Side-chain substitutions in a nanobody against ribosomal protein L7/L12

The starting design was a nanobody (VHH) set against helices and a strand of Pseudomonas ribosomal protein L7/L12, of which the sequence here may be one domain. All structures and binding outcomes were computational estimates, and none was measured.

Target: MHSDNPNYASENNLYAVWLDSVGPDLIAVIAAVRELTGLPFGDAKALVESAPVAIATEISKDTADWAKARLEQARAQASVRPS

Starting design: QVQLVETGGGLVQPGGSLRLSCTASGFTFSDYTMRWVRQAPGKGLEWLSGISRSGGFITYADSVKGRFTISRDNAKNTLYLQMNSLQPDDTAVYFCAATKLLVLPDGRLRERPSYWGQGTQVTVSS

Predicted complex (target, then binder):
């Protein structure tokens, strides 16, 4: 039995997650970015040190909210923006 | 062949419990963030919970916080949702989904299309 894929309505991919500021714990933010992106340490560090920076663009709202929450757990400031 | 298969749904009385499983094959399960989403009759999708690749970061929607527990076992390629204190409003088809960001050739990070299971029905009724 085939039904409509439930992800079609939610997969507009119109969002970006931004690292607005690193906060007090650079290493924790680098770890968070590596967890979210799978980037090697050096690439994640370079990205984080470029803040304010878009971590990912053209992503779903659910993914952007997830990423924002993870960055905030690391005590960074993060935002979800239109892509 | 990528596959996510949800099991464990069924009919339960109000106040009851169910444990859902989502078994993955055809991809590297431990590289993916996993989530549970449900769709109640006549409604849109509701995100419920997510769990990071290692299991070290977990979030819940307010509607299920304290009642549902997400977990994963990467050795068994399986995601779980323990659902307690079920009420009729929890009646829905429950889906698991796998999400990963990819680095594009231009260096930007984009979301690959998520993998989804076919869903398992949960019905809470006296």
């Amino acid at each position: 039995m085939h039904s409509d894929n439930p992800n079609y309505a939610s997969e507009n991919n119109l969002y970006a997650v931004w690292l607005d500021s690193v906060g007090p714990d650079l290493i924790a933010v680098i770890a968070a970015v590596r967890e979210l992106t799978g980037l090697p340490f050096g690439d994640a560090k370079a990205l984080v040190e470029s803040a304010p920076v878009a971590i990912a663009t053209e992503i779903s709202k659910d993914t952007a909210d997830w990423a924002k929450a993870r960055l905030e757990q690391a005590r960074a400031q993060a935002s979800v923006r239109p892509s | 062949q990528v596959q996510l298969v949800e099991t464990g749904g069924g009919l339960v009385q109000p106040g009851g419990s169910l444990r859902l499983s989502c078994t993955a094959s055809g991809f590297t399960f431990s590289d993916y963030t996993m989530r549970w989403v449900r769709q109640a009759p006549g409604k849109g999708l509701e995100w419920l919970s997510g769990i990071s690749r290692s299991g070290g970061f977990i979030t819940y929607a307010d509607s299920v916080k304290g009642r549902f527990t997400i977990s994963r076992d990467n050795a068994k390629n399986t995601l779980y949702l323990q659902m307690n204190s079920l009420q009729p409003d929890d009646t829905a088809v429950y889906f698991c989904a796998a999400t990963k960001l990819l680095v594009l050739p231009d260096g930007r990070l984009r979301e690959r299309p998520s993998y989804w299971g076919q869903g398992t029905q949960v019905t809470v009724s006296s």

Numbering ran sequentially along each chain, without an antibody scheme. On a target helix, W66 was surrounded by the binder's T33 in CDR1 and S52, F57 and T59 in CDR2. In CDR3, L109, R110 and E111 followed the target strand from A56 to I59, while R53 in CDR2 hydrogen-bonded to the target backbone at R34 and E35. Each candidate was made from, and compared with, the best design so far, called the baseline.

The first candidate combined F57T and R110T, and computed binding went down sharply. The F57 ring had rested on target W66, A69, R70 and Q73, and R110 had formed a salt bridge with target E58. Threonine offers neither a ring nor a charge, but no reliable complex was obtained, and the loss could not be divided between the substitutions.

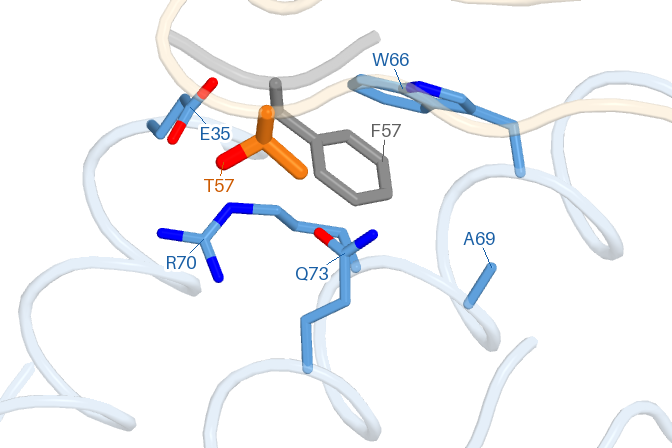
F57T is shown with target E35, W66, A69, R70 and Q73, with the old side chain gray, the new one orange and target residues blue. Each close-up shows one of several predicted models, with close polar atoms joined by dashes; a bond that most other predictions lack is treated as absent in the text.

R108Y, in CDR3, was predicted to weaken binding. The arginine had grazed target T57 and E58, whereas tyrosine grazed only T57. Removing a positive charge near the acidic E58 may have mattered, although such light contacts left that uncertain.

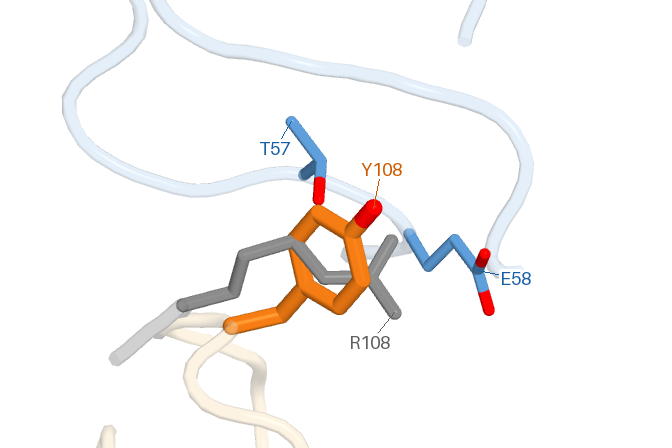
R108Y is shown with target T57 and E58.

T33V with R35N was computed to be strongly unfavorable. In CDR1, T33 had lain against target W66 and R35 had formed a salt bridge with target E11. The pair removed a hydroxyl and a charge, but the candidate could not be placed with confidence, and neither loss was isolated.

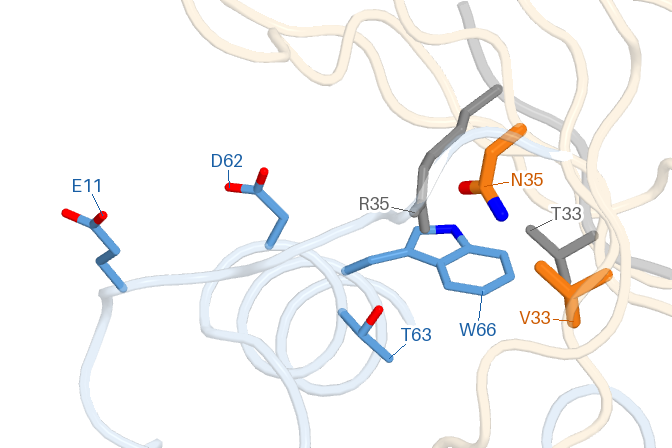
R35N and T33V are shown with target E11, D62, T63 and W66.

A candidate carrying F57T and L101F was expected to be a much weaker binder. Besides losing the ring on the target helix, it enlarged a CDR3 leucine that had lightly touched target L36, T37, A56, I59 and T63. Again no dependable arrangement emerged. Its recurrence cast suspicion on F57T, which was never tested alone.

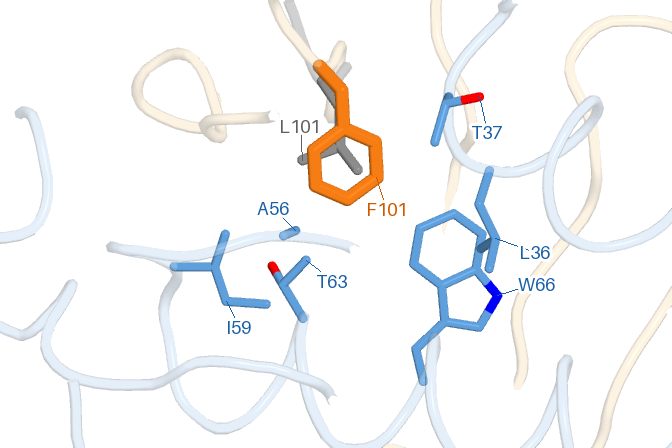
L101F is shown with target L36, T37, A56, I59, T63 and W66.

With G50A and R110T, computed binding went up, and both entered the baseline. In CDR2, alanine packed against target W66, which glycine had only brushed. T110 exchanged the salt bridge for hydrogen bonds to the target backbone at T57 and E58. Nearby, binder R108 gained a hydrogen bond to target T57, and L109 reached target L39. Threonine favors extended backbones and may have suited pairing with the strand, though neither substitution could take sole credit. The salt bridge from position 110 appeared dispensable.

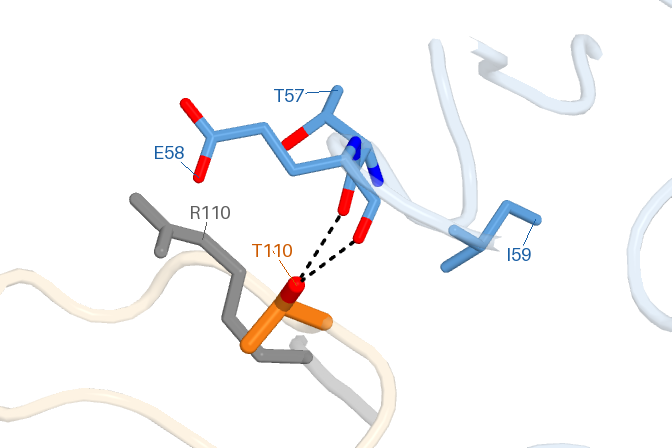
R110T is shown with target T57, E58 and I59.

S52Y together with L109H was expected to reduce affinity greatly. S52 had hydrogen-bonded to target E35 and sat against E35 and W66. L109 had packed against target T37, L39 and A56 while its backbone bonded to that of T57. The new complex was too uncertain to read, but crowding by tyrosine and a polar histidine on a largely nonpolar patch were both plausible causes.

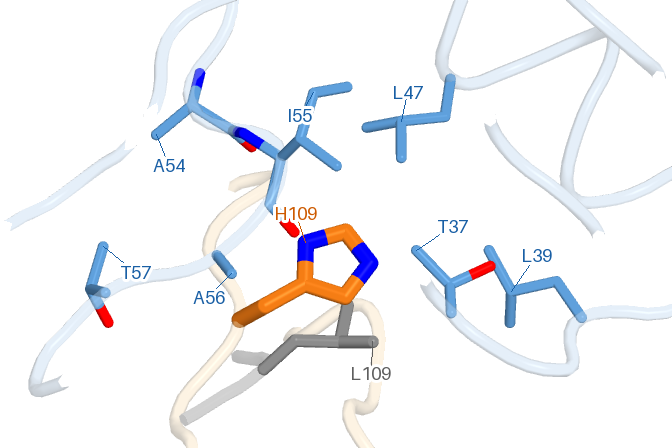
L109H is shown with target T37, L39, L47, A54, I55, A56 and T57.

The pairing of T110V and E111S sent computed binding far down. Valine leaned on target E58 without threonine's hydrogen bonds to the strand. E111 had hydrogen-bonded to target T63 and to both the backbone and side chain of S60. The shorter serine lost those bonds, although it still met target I59 and made a backbone hydrogen bond with E58. The lost polar contacts probably outweighed the gains.

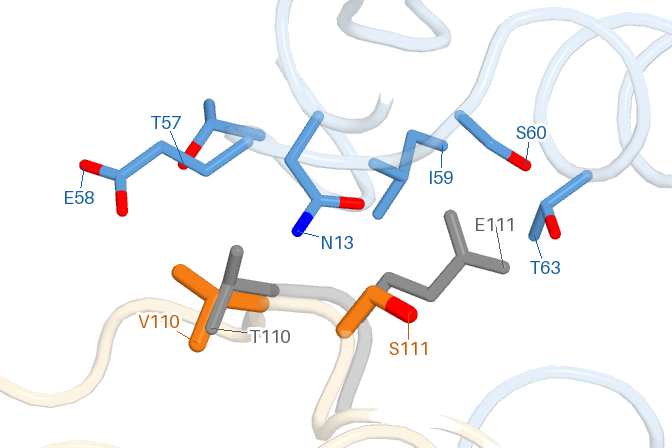
E111S and T110V are shown with target N13, T57, E58, I59, S60 and T63.

L109I was predicted to strengthen binding and was carried forward. Isoleucine kept leucine's contacts with target T37, L39 and A56 and the backbone bond to T57, while binder R108 lost its hydrogen bond to T57. The contacts did not explain the gain, though branching next to the backbone may have suited an extended segment.

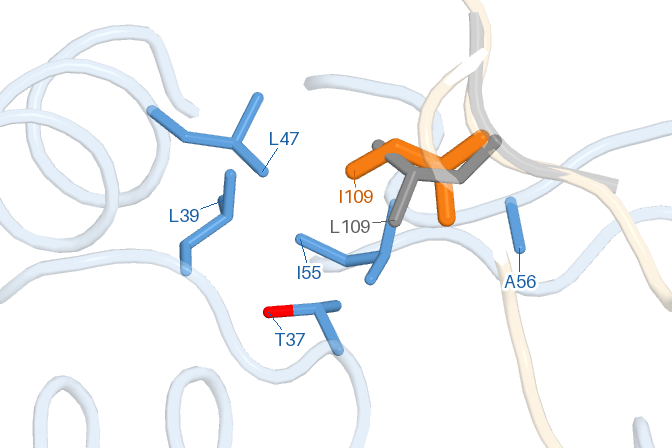
L109I is shown with target T37, L39, L47, I55 and A56.

T33I plus F57L was computed to be unfavorable. Position 33 still met target W66, but L57 covered only W66 and R70, giving up A69 and Q73. Binder A50 also lost its packing on W66, and E111 came near the like charge of target E11. Reduced coverage of the helix was one likely contributor.

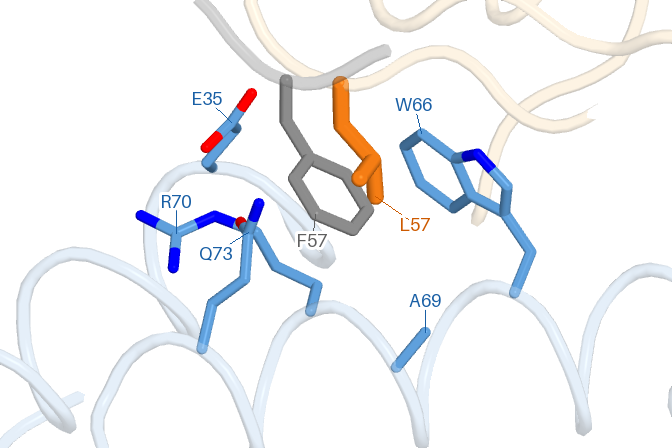
F57L is shown with target E35, W66, A69, R70 and Q73.

E111N alone was predicted to weaken binding severely. Glutamate had packed against target I59 and T63 and hydrogen-bonded to S60 and T63, whereas the shorter, neutral asparagine held no lasting contact. The binder shifted: its R35 and T59 gained hydrogen bonds to target S60 and W66, respectively, but W47 lost one to target D62, and L101 and I109 came away from target T37. This suggested that E111 helped position the whole nanobody.

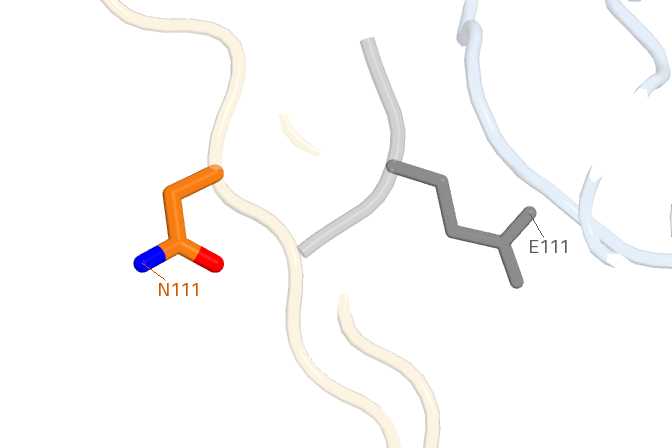
E111N is shown with the old binder laid onto the new pose and no target residue close enough to be drawn.

The candidate with A50G and L102V was expected to be a stronger binder and became the baseline. The restored glycine only skimmed target W66, neither residue at CDR3 position 102 touched the target consistently, and framework W47 lost a hydrogen bond to target D62. These contacts left the gain unexplained, but alanine at position 50 was evidently not required.

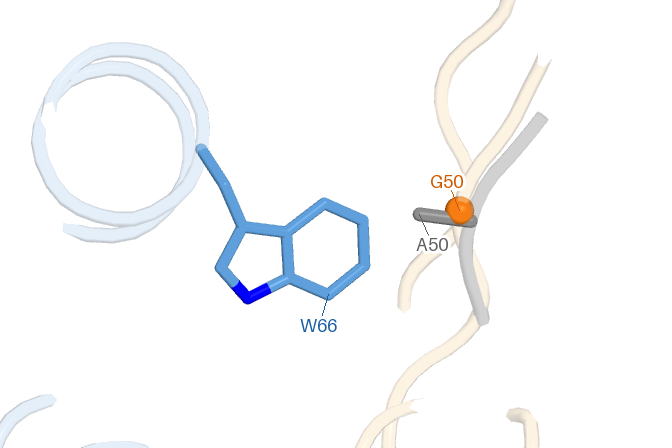
A50G is shown with target W66.

When F57L was made on its own, computed binding went down steeply. Leucine again retained target W66 and R70 while losing A69 and Q73. Hydrophobicity alone therefore seemed insufficient, probably because a flat ring spanned more of the helix than a branched chain could.

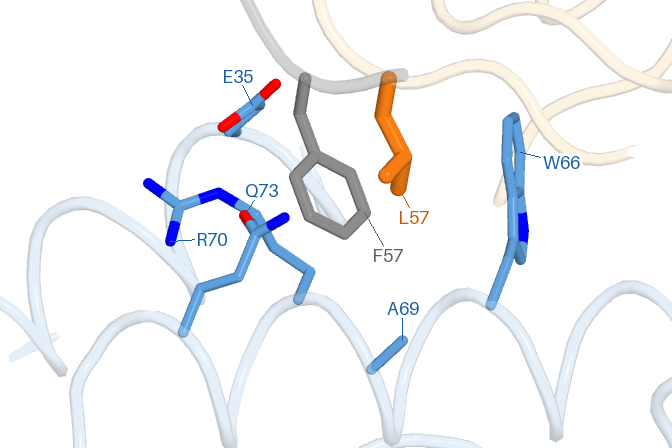
F57L is shown beside target E35, W66, A69, R70 and Q73.

I51S combined with L101Y was computed to be highly unfavorable. Position 51 in CDR2 remained at the fringe of target W66. Tyrosine added target L36 and T63 to leucine's contacts with T37 and A56, but binder W47 no longer rested on target D62. The larger ring may have disturbed the fit, or serine may have removed nonpolar support within the nanobody.

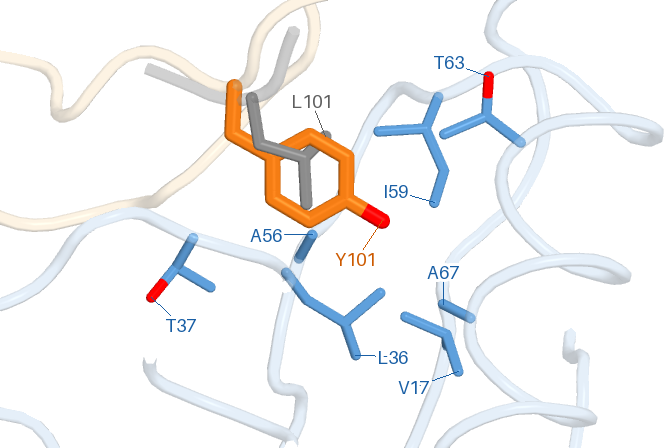
L101Y is shown with target V17, L36, T37, A56, I59, T63 and A67.

S114A left computed binding essentially unchanged and was not retained. This CDR3 serine had made no persistent target contact, and alanine only brushed target E11. Framework L45 lost its packing against target Y8 at no apparent net cost, consistent with changes at the edge of the interface.

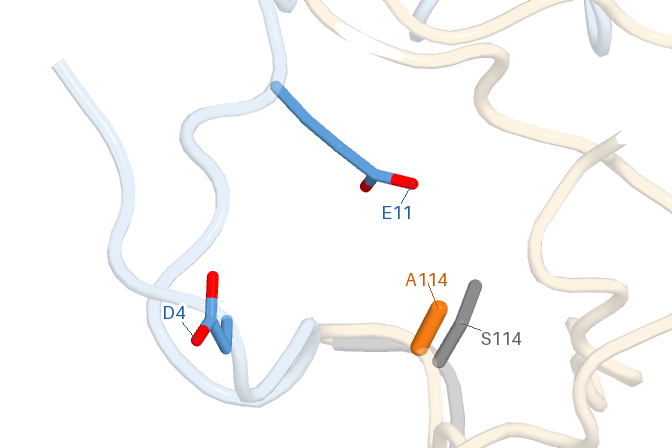
S114A is shown with target D4 and E11.

E111H was expected to reduce affinity. Histidine preserved the packing against target I59 and T63 and the bond to the S60 backbone, but lost the hydrogen bonds to the S60 and T63 side chains. A carboxylate probably suited those hydroxyls better, while the surviving contacts may explain why the predicted penalty was milder than with asparagine.

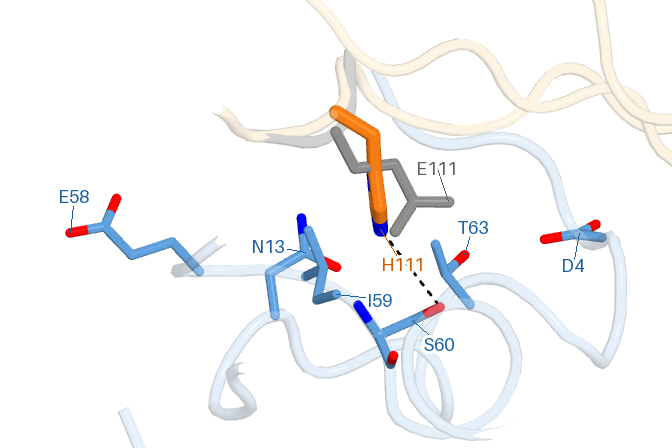
E111H is shown with target D4, N13, E58, I59, S60 and T63.

I51T with F57W was predicted to weaken binding. Threonine, like isoleucine, scarcely reached target W66. Tryptophan kept all of phenylalanine's partners and added a hydrogen bond to target Q73, but binder S52 lost its packing against W66. The bulkier ring may have unsettled its neighbor, although I51T could equally have been responsible.

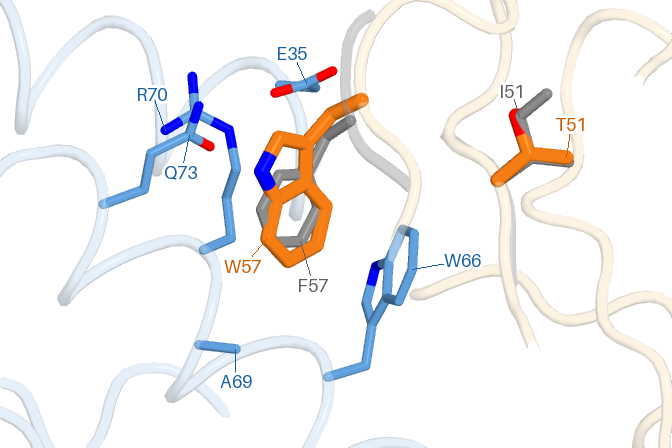
F57W and I51T are shown with target E35, W66, A69, R70 and Q73.

The best design overall differed from the start by L102V, L109I and R110T, with glycine restored at position 50. It was expected to be a much stronger binder than the start, and its interface was predicted with confidence.

Final design: QVQLVETGGGLVQPGGSLRLSCTASGFTFSDYTMRWVRQAPGKGLEWLSGISRSGGFITYADSVKGRFTISRDNAKNTLYLQMNSLQPDDTAVYFCAATKLVVLPDGRITERPSYWGQGTQVTVSS

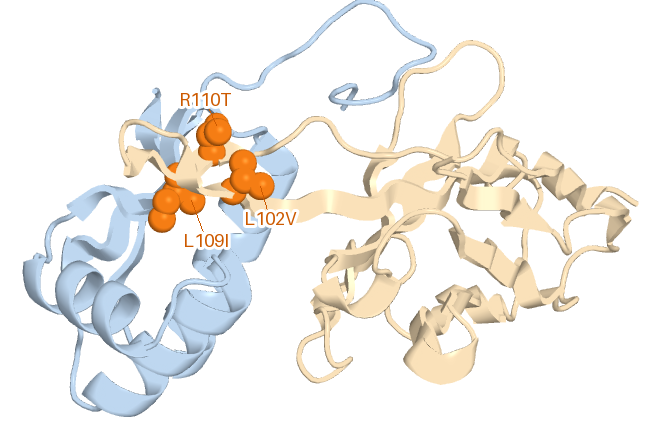
The whole final complex is shown with the target pale blue, the binder pale orange and side chains that differ from the start as orange spheres.

Against this target, the predictions favored a binder that held both the W66 helix and the adjoining strand. On the helix, they favored phenylalanine at binder position 57, spanning target W66, A69, R70 and Q73, with the small T33, S52 and T59 around it. Along the strand, the best combination placed nonpolar I109 on target T37, L39 and A56, hydrogen-bonded T110 to the target backbone, and extended E111 to target S60 and T63. Binder R108 supplied a salt bridge to target E58, and L101 covered target T37 and A56.

The clearest things to avoid, judged from single substitutions, were leucine at 57, asparagine or histidine at 111, and tyrosine at 108. Aromatic residues at 52 or 101, histidine at 109, tryptophan at 57 and small polar residues at 51 were disfavored only in pairs, so those warnings were less certain.